# Shaping a nanobody against a Trypanosoma A/B barrel protein

The target is the stress-response A/B barrel domain-containing protein from Trypanosoma.

Target sequence: MSAKMCHVVMFALDATKFAANLPGSELQRHLKLLRETVPGLLEINMGPTGTDLFPGYVDCSGGFTHCLVSKHTDVKALQEYVAHPNHVTFAELLKASYSKPPIRVDFELKE

Starting nanobody, numbered sequentially along the chain: EVQLVESGGGLVQPGGSLRLSCAASGFTFSGYFMSWVRQAPGKGLEWIGEIYPLGRTDYNPSLKSLVTISRDNSKNTLYLQMNSLRAEDTATYYCTADFLGGGGFGLYFDYWGQGTTVTVSS

A model of the two together, with the target as the first chain:
Amino acid sequence: MSAKMCHVVMFALDATKFAANLPGSELQRHLKLLRETVPGLLEINMGPTGTDLFPGYVDCSGGFTHCLVSKHTDVKALQEYVAHPNHVTFAELLKASYSKPPIRVDFELKE
Amino acid sequence: EVQLVESGGGLVQPGGSLRLSCAASGFTFSGYFMSWVRQAPGKGLEWIGEIYPLGRTDYNPSLKSLVTISRDNSKNTLYLQMNSLRAEDTATYYCTADFLGGGGFGLYFDYWGQGTTVTVSS
């Protein structure tokens, strides 16, 4: 049986481009659409990196502004997510907003 | 089992044109950002341009007037059309694929082909 996959991406999104490409609630609308339509997508969340979450918090974001975390039933589900039409539309809007290259880590969740 | 196989290279005279192809297999081509990169003899890698999954293109400004990138997702194939070729365009041309589309910043791509050589000489 294939292991579940965790997919993590750190994005550096230019604020002006991001606001133009994914205005208002469009980010959350895309995430909801992916949760509803992509086979084998167990969860997906994306949000701004924390900079001052509590007194004394040190910002270690490294210039990255957003993080996406998703979980998939197996590696095949992750590969199918890449080409899913709703992901492709979302990925193009994110790509158009980059200020520097994203960082990606994928790993197996072993039990 | 991921493969990117370039073809169409060869000898061409100055002022000529050439179309390169890249056949992709072993991954979900239609979801990937694709790029062309070249390396002239004794030189570093030079990014030519990229094409988004749905067809948008961005080019190296210094090459924009000379090149056109296209893709056919039904055939898993990437193309590079080059026109008005000069001796300085002599290079090995590589097809690349990147899931996130950030590879052009640092030439850091998920997959690379082995390259096809173009020689521009009289």
């Amino acid at each position: 049986m294939s292991a579940k996959m965790c997919h993590v991406v750190m994005f550096a999104l230019d604020a002006t481009k991001f606001a133009a490409n994914l205005p208002g609630s469009e980010l959350q609308r895309h995430l909801k659409l992916l949760r509803e339509t992509v086979p084998g997508l167990l969860e997906i969340n994306m949000g701004p990196t924390g900079t001052d979450l509590f007194p004394g918090y040190v910002d270690c974001s490294g210039g990255f502004t957003h993080c996406l975390v998703s979980k998939h039933t197996d590696v095949k589900a992750l590969q199918e997510y890449v080409a899913h039409p709703n992901h492709v539309t979302f990925a193009e809007l994110l790509k158009a907003s980059y200020s520097k290259p994203p960082i990606r880590v994928d790993f197996e969740l072993k039990e | 089992e991921v493969q990117l196989v370039e073809s169409g290279g060869g000898l061409v005279q100055p002022g000529g044109s050439l179309r390169l192809s890249c056949a992709a297999s072993g991954f979900t081509f239609s979801g990937y950002f694709m790029s062309w990169v070249r390396q002239a003899p004794g030189k570093g890698l030079e990014w030519i341009g990229e094409i988004y999954p749905l067809g948008r293109t961005d080019y190296n400004p210094s090459l924009k007037s000379l090149v056109t990138i296209s893709r056919d997702n039904s055939k898993n194939t990437l193309y590079l059309q080059m026109n008005s070729l000069r001796a300085e365009d002599t290079a090995t041309y590589y097809c690349t694929a990147d899931f996130l589309g950030g590879g052009g910043f640092g030439l850091y791509f998920d997959y690379w082909g082995q390259g096809t050589t173009v020689t521009v000489s009289s």

All structures and outcomes here come from computation, and none has been measured.

## The CDR loops and target Lys95

Q: What happens with Thr28 to Asn in the binder's CDR1, plus Phe99 to Asn and Phe105 to Trp in CDR3?

A: This candidate is predicted to strengthen binding and becomes the running best. Asn28 still rests against target Ala83 and adds a hydrogen bond to the target backbone at Gln79. Asn99 gives up most of the old ring's packing, while Trp105 keeps target Lys100 and Pro101 but leaves Tyr98 and Ser99. No single change can take the credit.

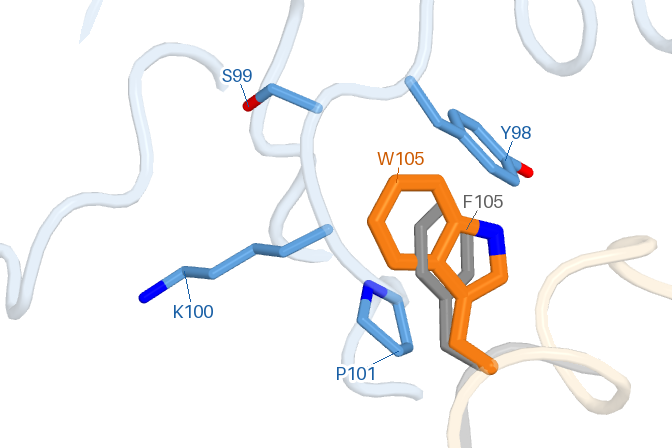
Phe105 to Trp beside target Tyr98 through Pro101, with the old side chain gray, the new one orange and target residues blue. The close-ups each come from a single predicted structure, whose polar contacts are dashed; the text counts only contacts that most of the models share.

Q: How does Glu50 to Asn in CDR2 fare?

A: It is predicted to weaken binding greatly. Glu50 forms a salt bridge with Lys95 on a target helix, which the shorter, neutral Asn hardly reaches. Losing that charge pair is the likely cost.

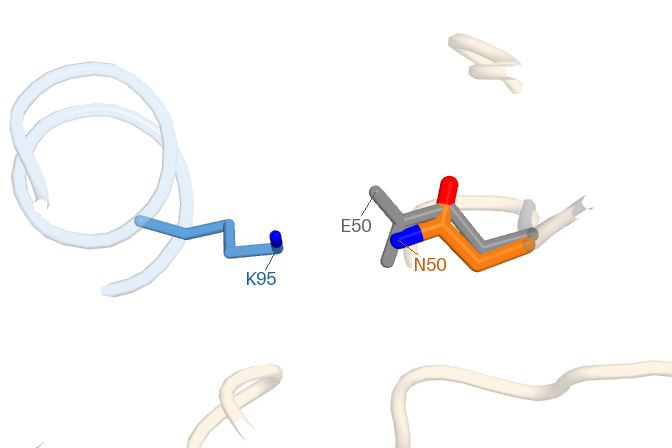
Glu50 to Asn beside target Lys95.

Q: What about Leu54 to Gln in CDR2, with Leu100 to Ile and Trp105 to Gln in CDR3?

A: Predicted binding is about the same, so the running best stays. Gln54 adds a hydrogen bond to target Glu92, and the similarly hydrophobic Ile100 preserves packing against target Val9, Pro102 and Arg104. Gln105 loses its hold on the target, so either the ring there matters little or the other changes compensate.

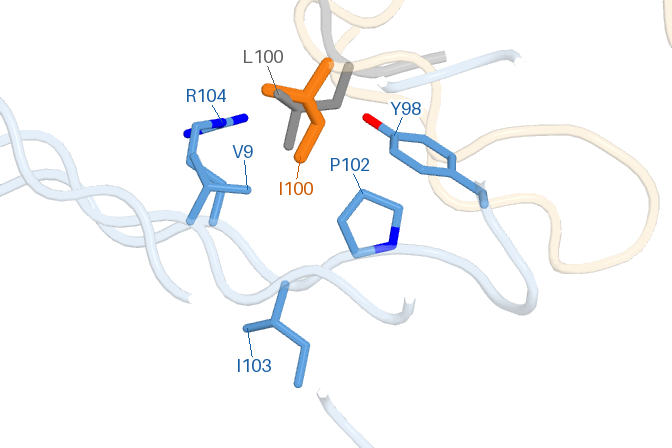
Leu100 to Ile among target Val9, Tyr98, Pro102 and Arg104.

Q: And Leu54 to Lys alone?

A: Binding is predicted to be essentially unchanged, and Leu stays. Lys keeps the packing against target Val88 and Glu92 and the backbone hydrogen bond to Glu92, adding a bond to target Thr89. The contacts that Leu, Gln and Lys share seem to be the useful ones.

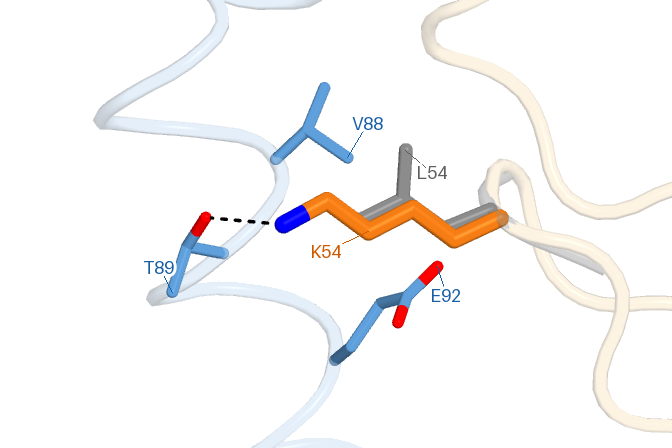
Leu54 to Lys beside target Val88, Thr89 and Glu92.

## CDR3 and its neighbouring loops

Q: What does Asn99 to Pro do in CDR3?

A: The change is predicted to strengthen binding and is carried forward. Both residues only graze target Val82 and Arg104. Meanwhile, target Lys95 gains a hydrogen bond from binder Tyr52 and loses one from the Gly101 backbone. These contacts offer no clear explanation, though proline may steady the loop.

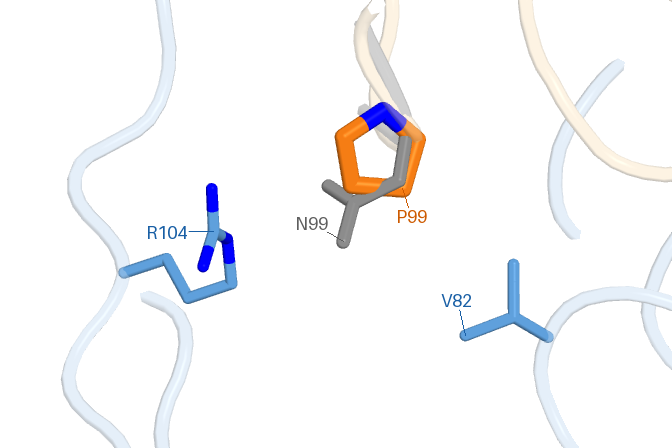
Asn99 to Pro near target Val82 and Arg104.

Q: What follows from Tyr52 to Asn and Pro53 to His in CDR2, with Asp110 to Glu in CDR3?

A: Together they are predicted to weaken binding sharply, and the binder can no longer be placed reliably. In the running best, Tyr52 and Pro53 cover target Val88, Glu92 and Lys95, while Asp110 forms a salt bridge with target Arg104. Disturbing any of these could be responsible.

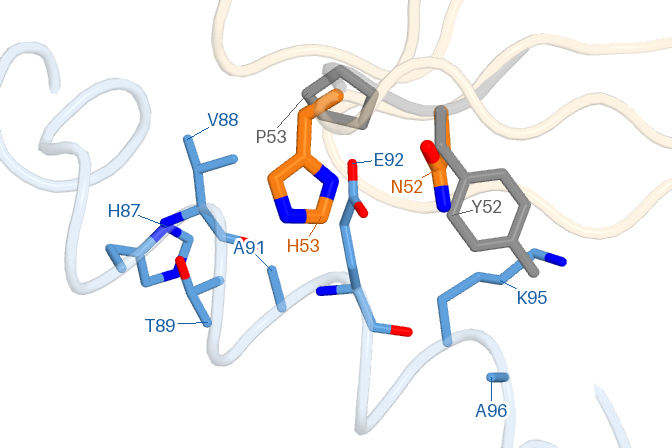
Pro53 to His and Tyr52 to Asn, overlaid on the earlier pose near target Val88, Glu92 and Lys95.

Q: How do Glu50 to Gln and Gly55 to Thr in CDR2 combine with Pro99 to Tyr?

A: This candidate is predicted to weaken binding greatly. Gln50 reduces the salt bridge with target Lys95 to a hydrogen bond, Tyr52 loses its bond to that lysine, and Thr55 loses a faint contact with target Glu92. Tyr99 gains packing and hydrogen bonds with target His7 and Arg104. The missing charge is a plausible cause, as with Asn50, but is not isolated here.

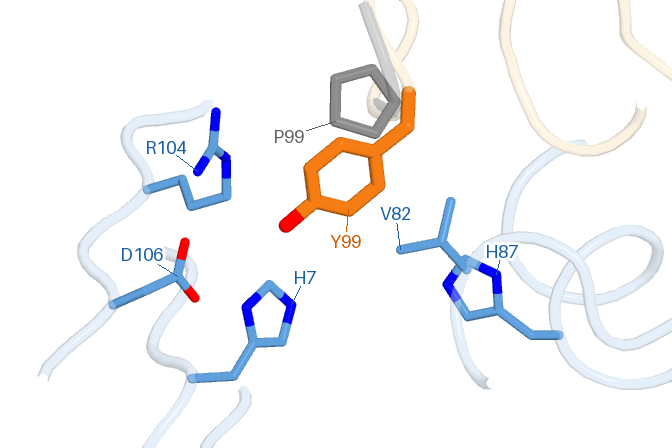
Pro99 to Tyr among target His7, Val82, His87 and Arg104.

Q: What about Gly31 to Tyr in CDR1, with Pro99 to Phe and Trp105 to Phe?

A: A large weakening of binding is predicted. Tyr31 and Phe99 both settle against target Val82, and Phe105 keeps the tryptophan's partners. However, binder Tyr32 loses Val82, and Asn28 loses target Gln79 and Ala83. The added rings may crowd CDR1 out of position.

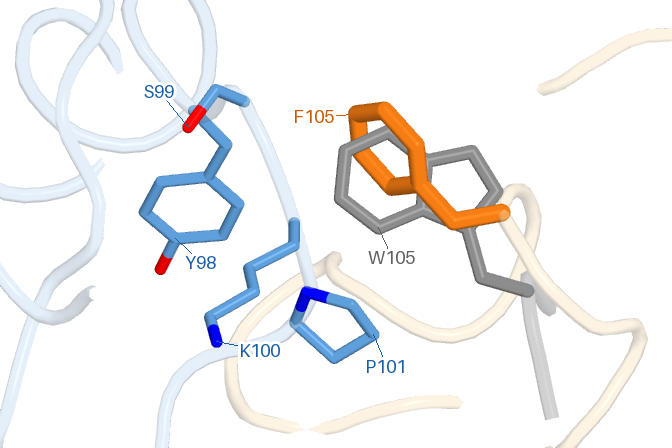
Trp105 to Phe alongside target Tyr98 through Pro101.

Q: What is the effect of Gly101 to Gln in CDR3?

A: It is predicted to weaken binding severely, leaving no dependable model of the complex. Gly101 lightly touches target Lys95, Tyr98 and Pro102. There may be no room for a side chain, or the loop may need a backbone shape that glycine allows.

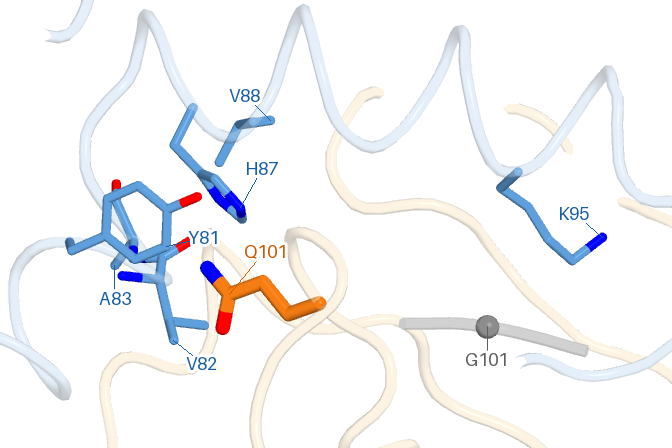
Gly101 to Gln, overlaid on the earlier pose with target Val82, His87, Val88 and Lys95.

## Around the target helix

Q: How does Arg56 to Glu in CDR2 compare?

A: Reversing this charge is predicted to weaken binding greatly. Arg56 only brushes target Ala96, and Glu makes no lasting contact, so direct contacts explain little. Longer-range electrostatics or loop shape may be involved.

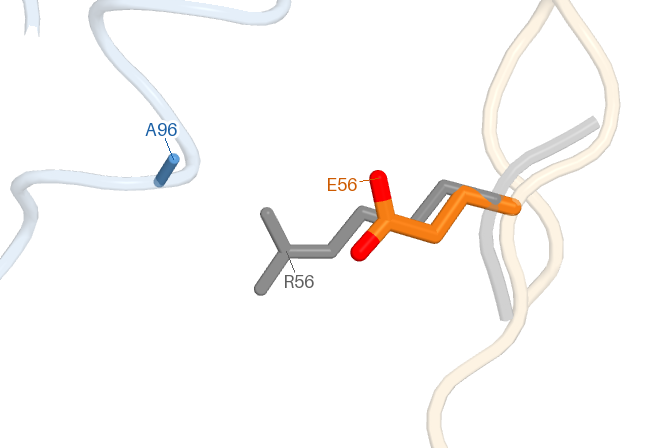
Arg56 to Glu near target Ala96.

Q: What does Phe33 to Tyr do in CDR1?

A: The added hydroxyl is predicted to weaken binding sharply. Phe33 lies against target Ala91, Glu92 and Lys95. Tyr hydrogen-bonds to the Ala91 backbone but packs only against Lys95, suggesting that the polar group costs the ring its close fit.

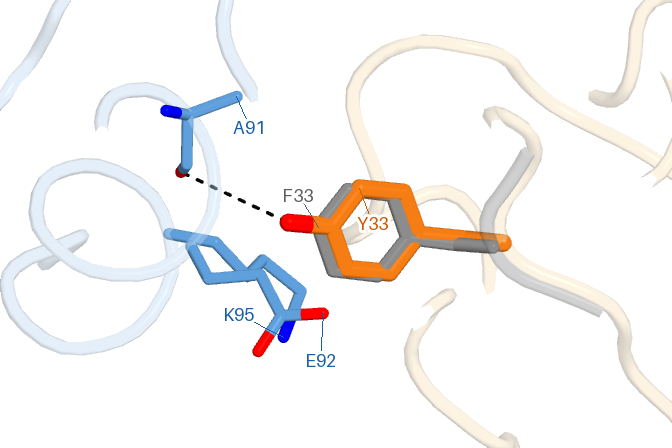
Phe33 to Tyr beside target Ala91, Glu92 and Lys95.

Q: And Tyr108 to Glu in CDR3?

A: This change is predicted to strengthen binding and joins the running best. Neither residue contacts the target consistently. Elsewhere, Gly101 regains its backbone bond to target Lys95, Tyr52 loses its bond there, and Leu100 leaves target Val9. The benefit appears indirect, and the contacts do not explain it.

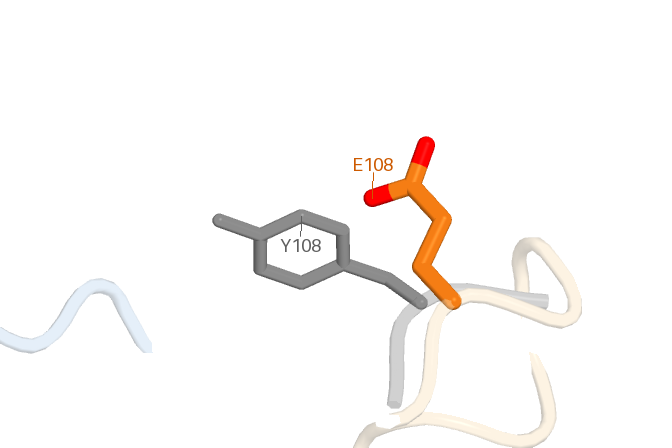
Tyr108 to Glu, with no target residue close enough to draw.

Q: What comes of Tyr32 to Leu, Tyr52 to Ile and Trp105 to Ile, one in each CDR?

A: The combination is predicted to weaken binding greatly, and the binder's placement becomes uncertain. The original rings cover target Val82, the helix at Glu92 and Lys95, and the loop around Lys100, respectively. Smaller aliphatic side chains may fail to replace those broad surfaces, though their separate effects are unknown.

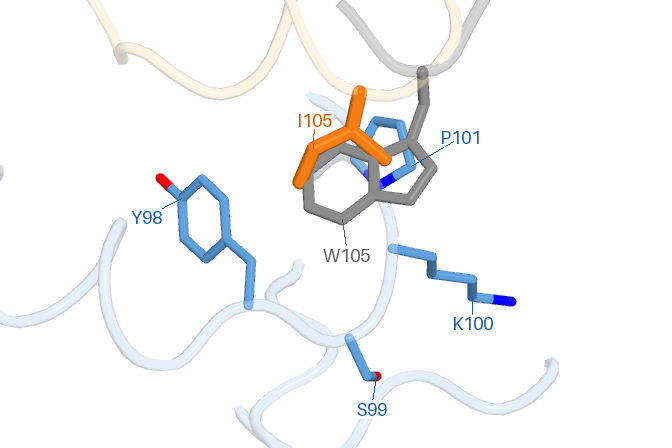
Trp105 to Ile beside target Tyr98 through Pro101.

Q: How does Tyr52 to Trp fare?

A: Trp is predicted to strengthen binding and is kept. It retains the packing against target Glu92 and Lys95 and also reaches Ala96. The larger ring probably helps by covering more of the helix.

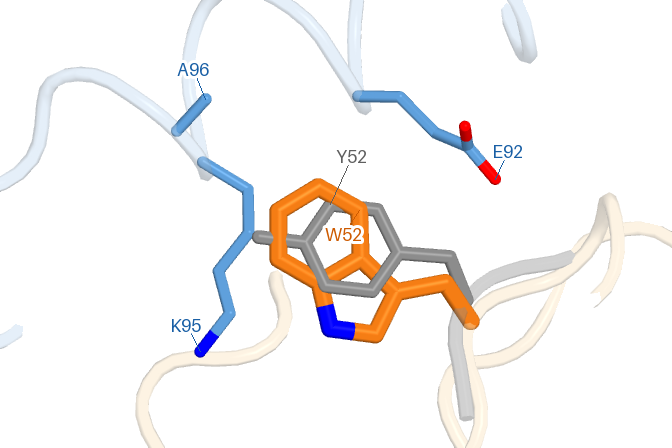
Tyr52 to Trp beside target Glu92, Lys95 and Ala96.

## CDR3 against the target's loop and strands

Q: What happens with Trp52 to Ile, plus Leu100 to Val and Gly102 to Tyr in CDR3?

A: Binding is predicted to weaken severely, with no trustworthy pose. Ile removes the ring from the target helix, and Val shortens a side chain that reaches target Val9, Pro102 and Arg104 in the running best. Tyr102 adds bulk where glycine skims the target loop. Each could contribute.

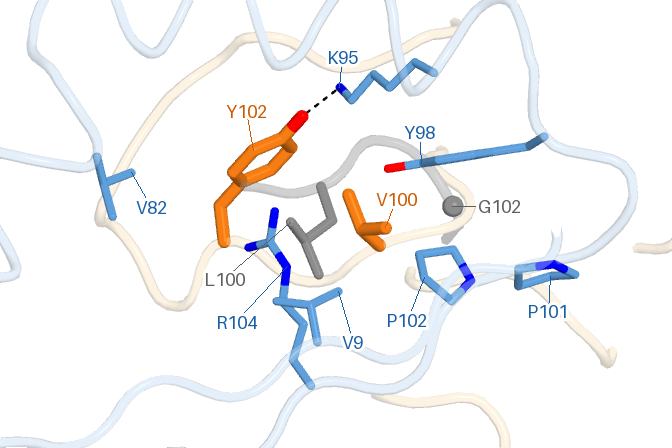
Leu100 to Val and Gly102 to Tyr near target Val9, Tyr98, Pro102 and Arg104.

Q: What about Phe33 to Leu, Gly101 to Ala and Asp110 to Ser?

A: These are predicted to weaken binding greatly, and the complex cannot be modelled with confidence. The candidate removes a ring from target Glu92 and Lys95, adds a methyl group to the glycine bonded to Lys95, and drops the charge paired with target Arg104. The effects cannot be separated.

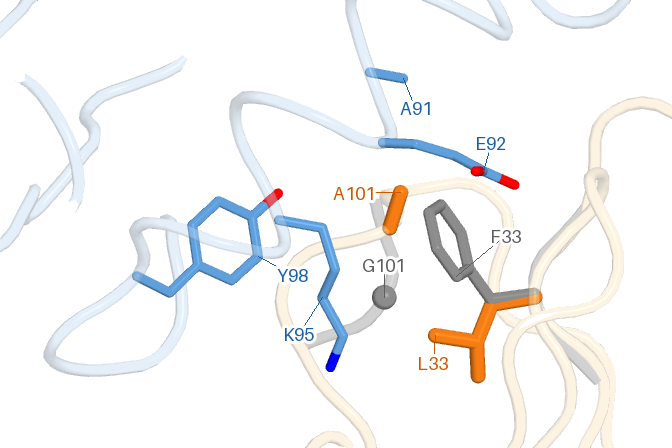
Gly101 to Ala and Phe33 to Leu, overlaid on the earlier pose near target Ala91, Glu92, Lys95 and Tyr98.

## The whole interface

The best design overall carries Thr28 to Asn, Tyr52 to Trp, Phe99 to Pro, Phe105 to Trp and Tyr108 to Glu. Together they are predicted to strengthen binding greatly over the start.

Final sequence: EVQLVESGGGLVQPGGSLRLSCAASGFNFSGYFMSWVRQAPGKGLEWIGEIWPLGRTDYNPSLKSLVTISRDNSKNTLYLQMNSLRAEDTATYYCTADPLGGGGWGLEFDYWGQGTTVTVSS

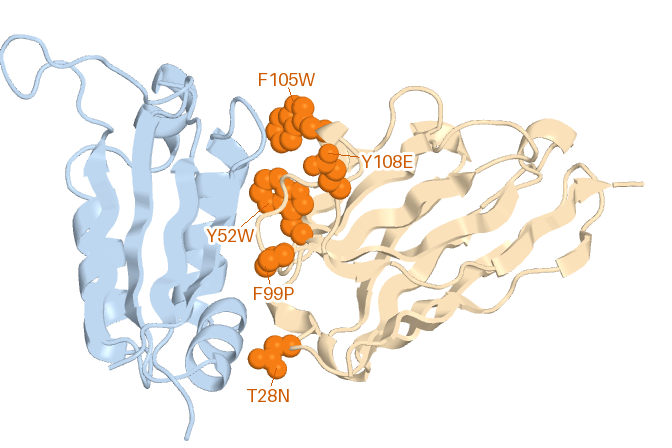
The final complex, with the target pale blue, the binder pale orange and side chains that differ from the start as orange spheres.

Against the target helix around Lys95, the predictions favor a binder with an acidic Glu50, an unsubstituted Phe33 ring and a broad Trp52 beside Pro53. Binder position 54 appears to accept several long side chains.

In CDR3, they favor Pro99, Gly101 and Glu108. The best design also holds the target's loop and strands through hydrophobic Leu100, aromatic Trp105 and acidic Asp110, while its Asn28 and Tyr32 meet the helical stretch around target Val82. The evidence for these five comes only from contacts and combined changes.

The predictions argue against neutralizing binder Glu50, reversing the charge of Arg56, adding a hydroxyl to Phe33 or enlarging Gly101, and more tentatively against bulky rings at 31 and 99. They favor preserving the salt bridges and close ring packing over trading them for extra hydrogen bonds.